Antibody Fv design against a CPCC family cysteine-rich protein

The target, a CPCC family cysteine-rich protein from Pseudomonadota: MTLAPCPCCRSPALTDPGGFEICQICGWEDDGQGDADADVVRGGPNGDLSLAEARRRFAKNAALEAQLHASPRWTREGNK

The starting Fv, numbered sequentially along each chain: VH: QVQLVQSGGGLVKPGGSLRLSCAASGFKLIFHKMSWIRQAPGKGLEWVSDIRGEGGRTEYADFVKGRLTISRDNVKNSMYLHMNSLRVEDTAVYYCARLGVGDSVWGQGTLVTVSA VL: EIVMTQSPGTLSLSPGETATLSCRASQMLNSIYLAWYQQRRGQAPRLLIYGASKRHTDTPDRFRGSGSGTDFILTISRLEPEDFAVYYCQYYDGGPPTFGQGTKLEIK

All structures and binding changes here are computed predictions, not laboratory measurements.

1. What happens with VH E54S, R98N and D103S? In CDR-H2, E54 forms a salt bridge with target K60, while in CDR-H3, R98 grazes target I22 and Q24, and D103 has no steady partner. The result is a large predicted loss. No reliable pose emerges, so we cannot tell which removed charge matters.

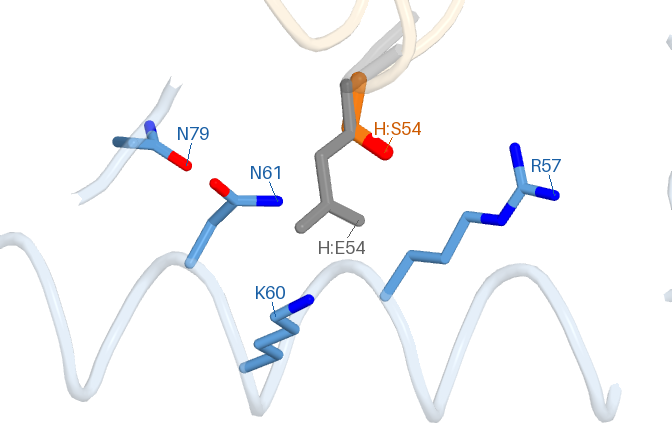
VH E54S overlaid on the parent pose near target R57, K60 and N61, with old side chains gray, new ones orange and target residues blue. The close-ups each come from a single predicted structure, whose polar contacts are dashed; the discussion ignores those that don't recur across predictions.

2. How do VH K28P, G102R and D103E fare? K28, in CDR-H1, pairs with target E65, G102 brushes target F20 and E29, and D103 lacks a stable contact. They are predicted to be strongly beneficial, and this becomes the parent sequence. The pose shifts, with VH P28 against target I25. VH R102 forms a salt bridge with target D16, hydrogen bonds to the G19 backbone and lies against F20 and E21. VH E103 and H32 hydrogen bond to the backbone of target I22 and Q24, respectively. Longer CDR-H3 side chains probably help by reaching this acidic loop and its neighboring strand.

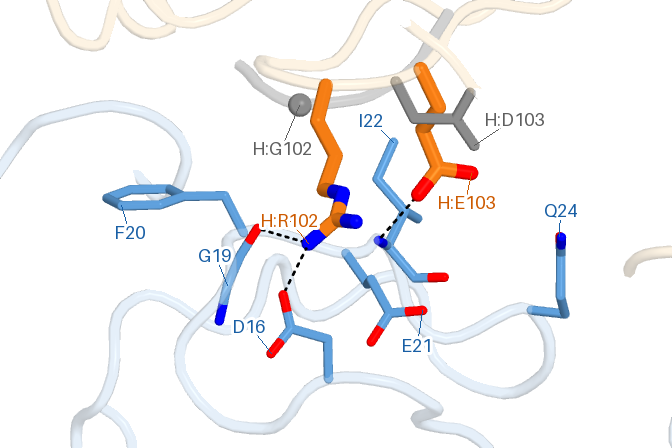
VH G102R and D103E with target D16, G19, F20, E21 and I22.

3. What about VH F27M and F31P with VL G94Q? VH F27 skims target Q24 and W74, VH F31 nestles against target C26, F58 and N61, and VL G94 grazes target G44 and P45. A large loss is predicted. In a shifted pose, VH M27 has no steady contact, VL Q94 meets target G43, and VH P31 reaches only target C26 and G27. VH H32 and R98 lose their hydrogen bonds to target Q24. Proline is probably too short to reach the helix as phenylalanine does.

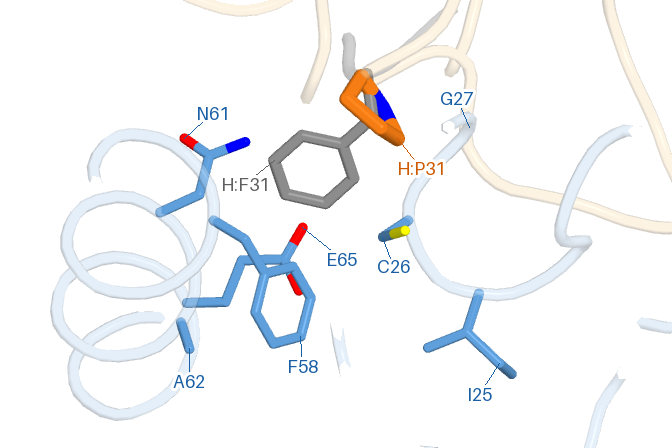
VH F31P with target C26, G27, F58 and N61.

4. Where do VH G26Q, E54L and G100R lead? G26 lies lightly against target G78 and N79, E54 now rests on target R57, and G100 just reaches target I22 and E29. The trial is predicted to be strongly deleterious and yields no dependable pose. Large side chains in place of glycines may crowd the interface or strain the loops.

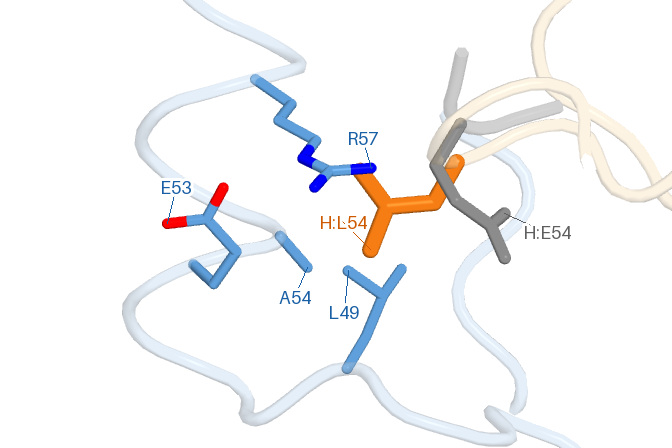
VH E54L overlaid on the parent pose near target L49, E53 and R57.

5. What follows from VH P28L, H32F and R102Q? P28 touches target I25, H32 bonds to the target Q24 backbone and packs against Q24 and G27, and R102 pairs with target D16. The predicted loss is large. The pose moves and VH L28 finds no steady partner. VH F32 still packs but cannot hydrogen bond, while VH Q102 keeps target G19 and F20 but loses D16 and E21. New polar contacts from VH E54 and E103 apparently do not compensate.

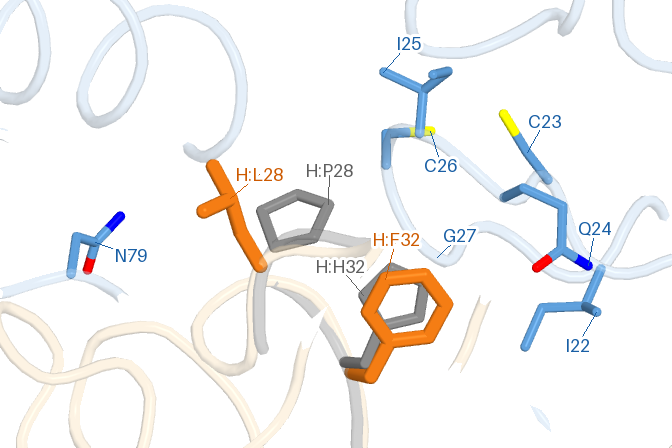
VH H32F and P28L with target I22, Q24, I25 and G27.

6. Suppose we make VH G26F, P28D and E54G? G26 is at the fringe by target G78 and N79, P28 leans on target I25, and E54 on target R57. This is predicted to be highly deleterious, with no trustworthy pose. A carboxylate beside isoleucine is a plausible mismatch, though either of the other replacements could be responsible.

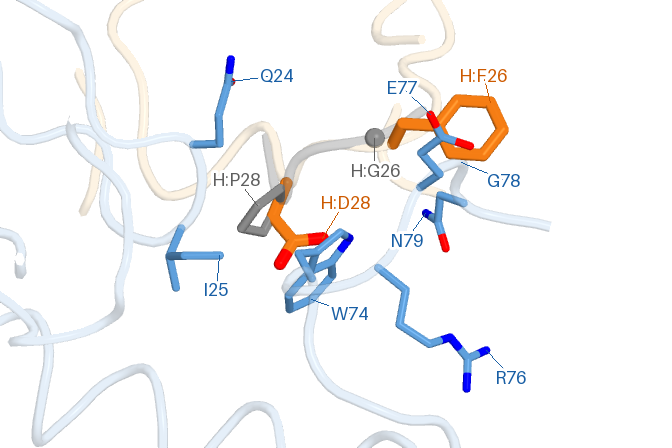
VH P28D and G26F overlaid on the parent pose near target I25, W74, G78 and N79.

7. How does the Fv respond to VH R57Y, V101N and R102F? VH R57 pairs with target D48, and VH R102 with target D16. VH V101 packs against target F20, E29 and P45, and its backbone bonds to E29. We get a large predicted loss and no settled pose. Aromatic rings cannot form those salt bridges, and asparagine probably suits a largely nonpolar site less well than valine.

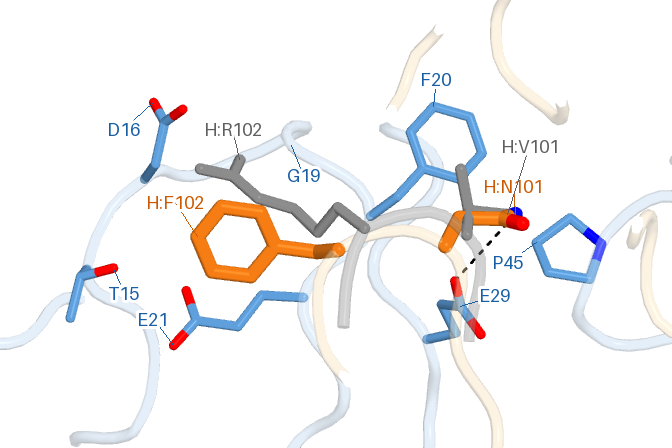
VH R102F and V101N with target D16, F20, E29 and P45.

8. What do VH P28D and R102I do alongside VL Y33I? VH P28 contacts target I25, VH R102 spans target D16 and G19 to E21, and VL Y33, in CDR-L1, rests on target P45. The combination is predicted to be strongly deleterious. With no reliable pose, we can only suspect the loss of arginine's charge or of the favorable contact between an aromatic ring and proline.

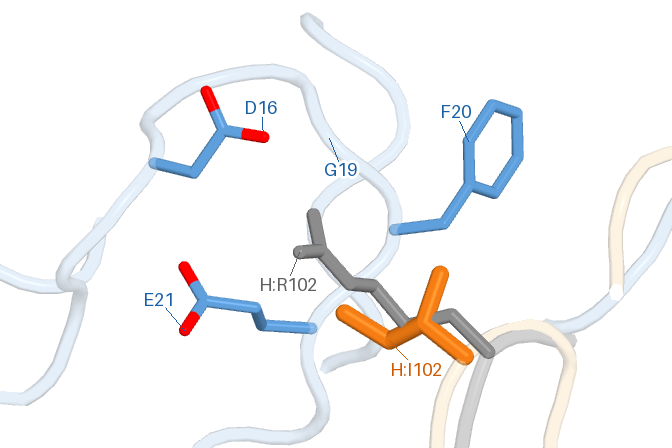
VH R102I overlaid on the parent pose near target D16, G19, F20 and E21.

9. What comes of VH H32Q and G100A with VL D93N? VH H32 holds target Q24 and G27, VH G100 brushes target I22 and E29, and VL D93 skims target G44 and P45. A large predicted loss follows. VH A100 packs against target I22 and VL N93 stays marginal, but VH Q32 only grazes target I22, C23 and G27. Losing histidine's hold may outweigh the added methyl contact.

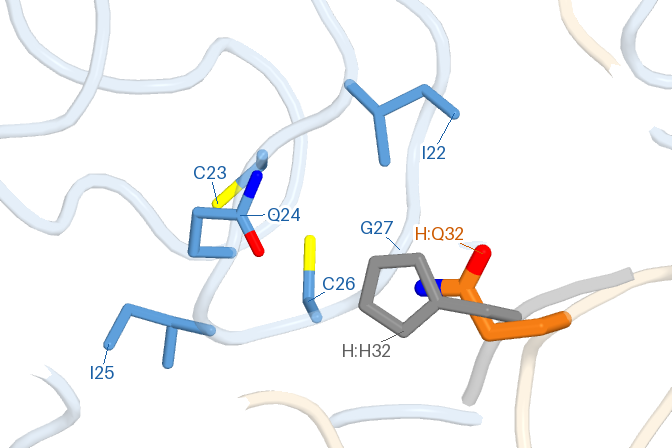
VH H32Q with target I22, C23, Q24 and G27.

10. And VH F27W, F31M and R102Y? F27 lightly touches target Q24 and W74, F31 sits against target C26, F58 and N61, and R102 pairs with target D16. The prediction is a large loss, without a credible pose. Methionine lacks phenylalanine's flat face and tyrosine lacks arginine's charge, and either could matter.

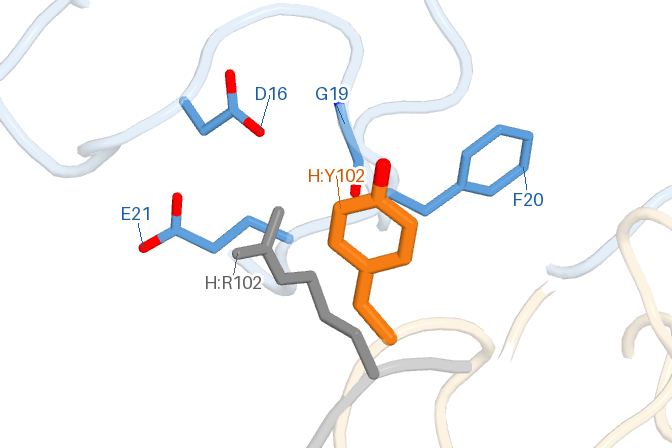
VH R102Y with target D16, G19, F20 and E21.

11. What is the effect of VH E54P, G55D and R57D? VH E54 rests on target R57, VH G55 has no steady contact, and VH R57 pairs with target D48. These are predicted to be beneficial, giving a new parent sequence. VH P54 packs against target R57 and N61, VH D55 and D57 both form salt bridges with target R57, and VH R52 takes over target D48. Matching the helix's arginine with acidic side chains probably outweighs placing VH D55 near the like-charged target E53.

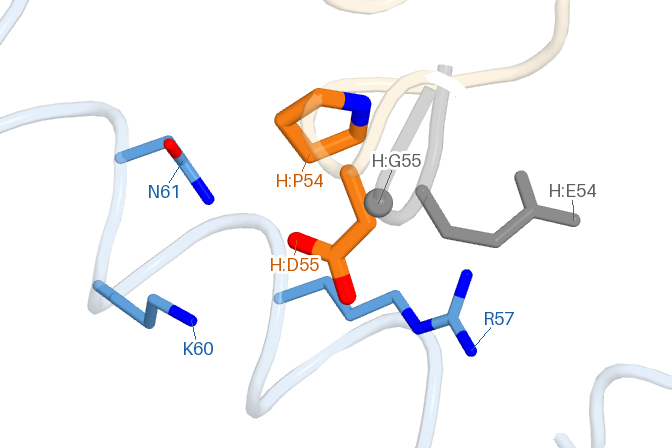
VH E54P and G55D, with the earlier binder overlaid on the new pose, near target R57, K60 and N61.

12. How do VH H32Q and R102H fare with VL G94D? VH H32 engages target Q24 and G27, VH R102 pairs with target D16, and VL G94 grazes target G44 and P45. They are predicted to be highly deleterious. VH Q32 bonds to the backbone of target C23 and Q24 but lacks histidine's packing. VH H102 keeps target G19 and F20 but misses D16 and E21, and VH P28 leaves target I25. These losses seem to outweigh new contacts, including those of VL D94 with target G43 and G44.

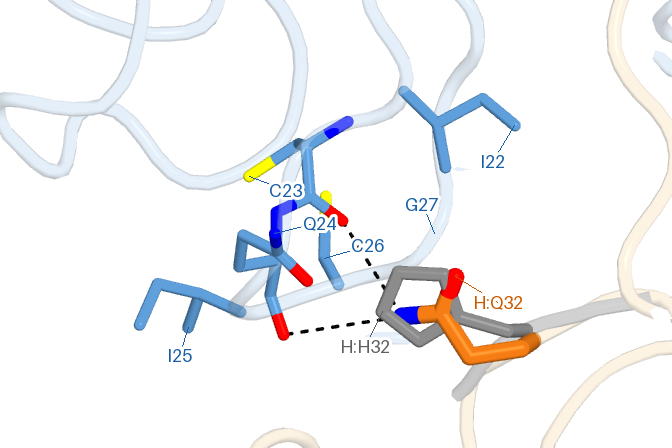
VH H32Q with target C23, Q24 and G27.

13. What if we combine VH F31Y and G100D with VL Y33G? VH F31 contacts target C26, F58, N61 and A62, VH G100 borders target I22 and E29, and VL Y33 covers target P45. The loss predicted is large, and no pose is dependable. Aspartate might be repelled by target E29, and glycine leaves no side chain to cover the proline.

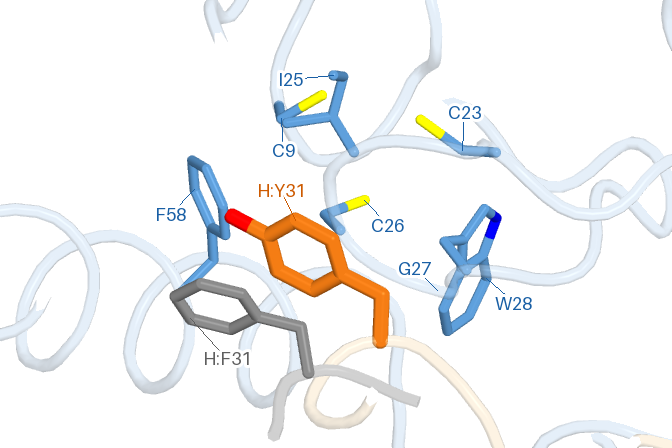
VH F31Y overlaid on the parent pose near target C26, G27 and F58.

14. Where do VH P28V, F31I and R102T take us? P28 lies against target I25 and W74, F31 against target C26 and the helix bearing F58, and R102 reaches target D16. The trial gives a large predicted loss and an uncertain pose. These branched side chains may lack the shape or reach of the originals.

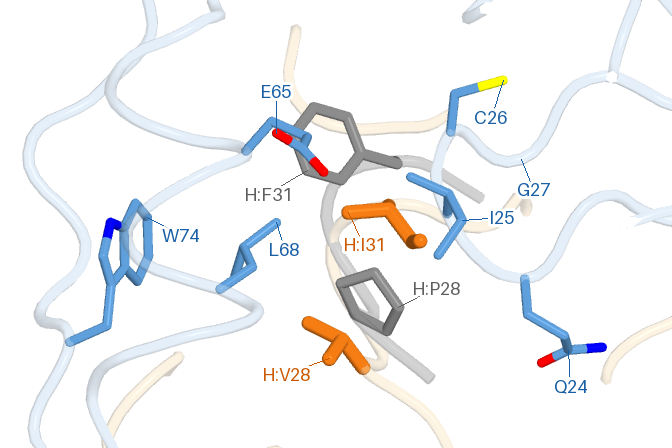
VH F31I and P28V with target I25, C26 and W74.

15. What about VH G100R and R102V with VL Y33K? VH G100 brushes target I22 and E29, VH R102 pairs with target D16, and VL Y33 rests on target P45. This set is predicted to be strongly deleterious, with no convincing pose. Positive charge elsewhere seems not to substitute for VH R102, although crowding or the missing tyrosine could also explain the result.

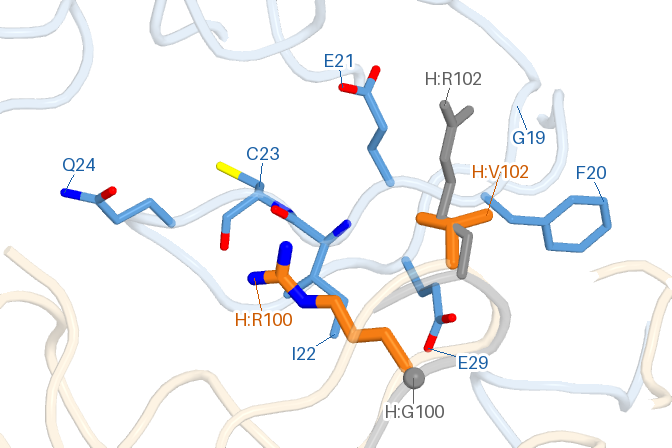
VH R102V and G100R overlaid on the parent pose near target F20, E21, I22 and E29.

16. What happens with VH P28Y, I30P and D55Q? P28 touches target I25 and W74, I30 skims target E65, and D55 pairs with target R57. The outcome is a clear predicted loss, though not a large one. VH Y28 meets target R73, W74 and E77, VH P30 has no steady contact, and VH Q55 only grazes target R57. The salt bridges from VH D57 to target R57 and from VH R52 to target D48 also disappear, suggesting that the CDR-H2 charges work together.

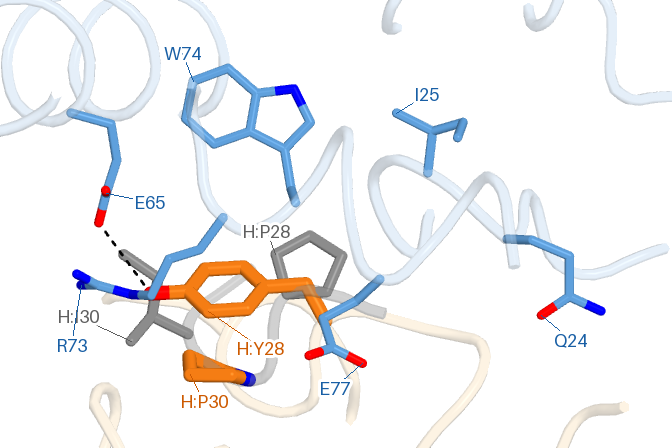
VH P28Y and I30P with target I25, E65, R73, W74 and E77.

17. How do VH F31Y, G100P and R102Q turn out? F31 packs against target C26, F58, N61 and A62, G100 lies by target I22 and E29, and R102 pairs with target D16. They are predicted to be highly deleterious, and no reliable pose results. A hydroxyl in a snug site, a constrained CDR-H3 backbone and a missing charge are all possible causes.

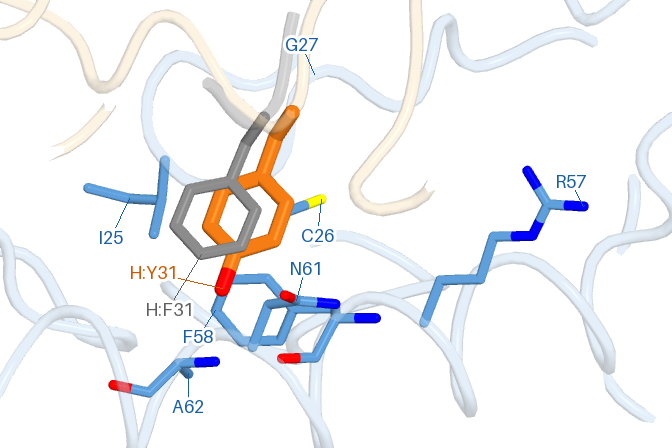
VH F31Y overlaid on the parent pose near target C26, F58, N61 and A62.

The best design comes from trial 11 and carries VH K28P, E54P, G55D, R57D, G102R and D103E. It has a confidently modelled interface and shows a large predicted gain over the start.

Its sequence: VH: QVQLVQSGGGLVKPGGSLRLSCAASGFPLIFHKMSWIRQAPGKGLEWVSDIRGPDGDTEYADFVKGRLTISRDNVKNSMYLHMNSLRVEDTAVYYCARLGVRESVWGQGTLVTVSA VL: EIVMTQSPGTLSLSPGETATLSCRASQMLNSIYLAWYQQRRGQAPRLLIYGASKRHTDTPDRFRGSGSGTDFILTISRLEPEDFAVYYCQYYDGGPPTFGQGTKLEIK

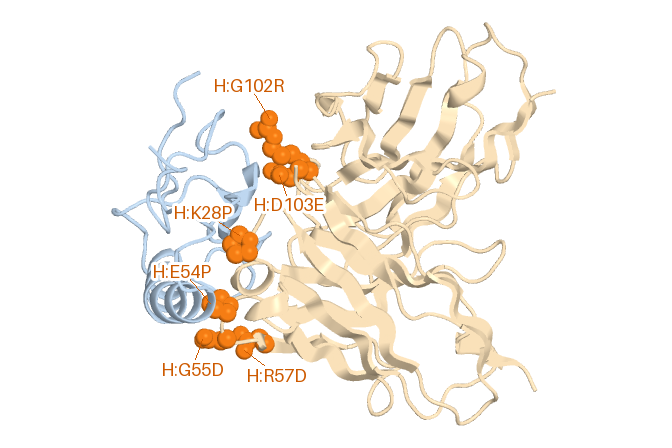
The final complex, with the target pale blue, the Fv pale orange and side chains that differ from the start as orange spheres.

What does this target want from a binder? Every trial changes several residues, so individual preferences are inferences. In CDR-H3, the predictions favor arginine at VH 102 for target D16 and the G19 backbone, glutamate at VH 103 for the target I22 backbone, and a compact nonpolar valine at VH 101 against target F20, E29 and P45. VL I32 and Y33 add packing on target F20 and P45.

In CDR-H1, they favor proline at VH 28 against target I25 and W74, phenylalanine at VH 31 between target C26 and the helix, and histidine at VH 32, which both packs and hydrogen bonds at target Q24. In CDR-H2, they favor proline at VH 54 and aspartates at VH 55 and 57 around target R57, with VH R52 pairing with target D48.

They argue against neutralizing those aspartates or replacing VH R102, F31, H32 or G100, or VL Y33, since every trial that does so gives a predicted loss.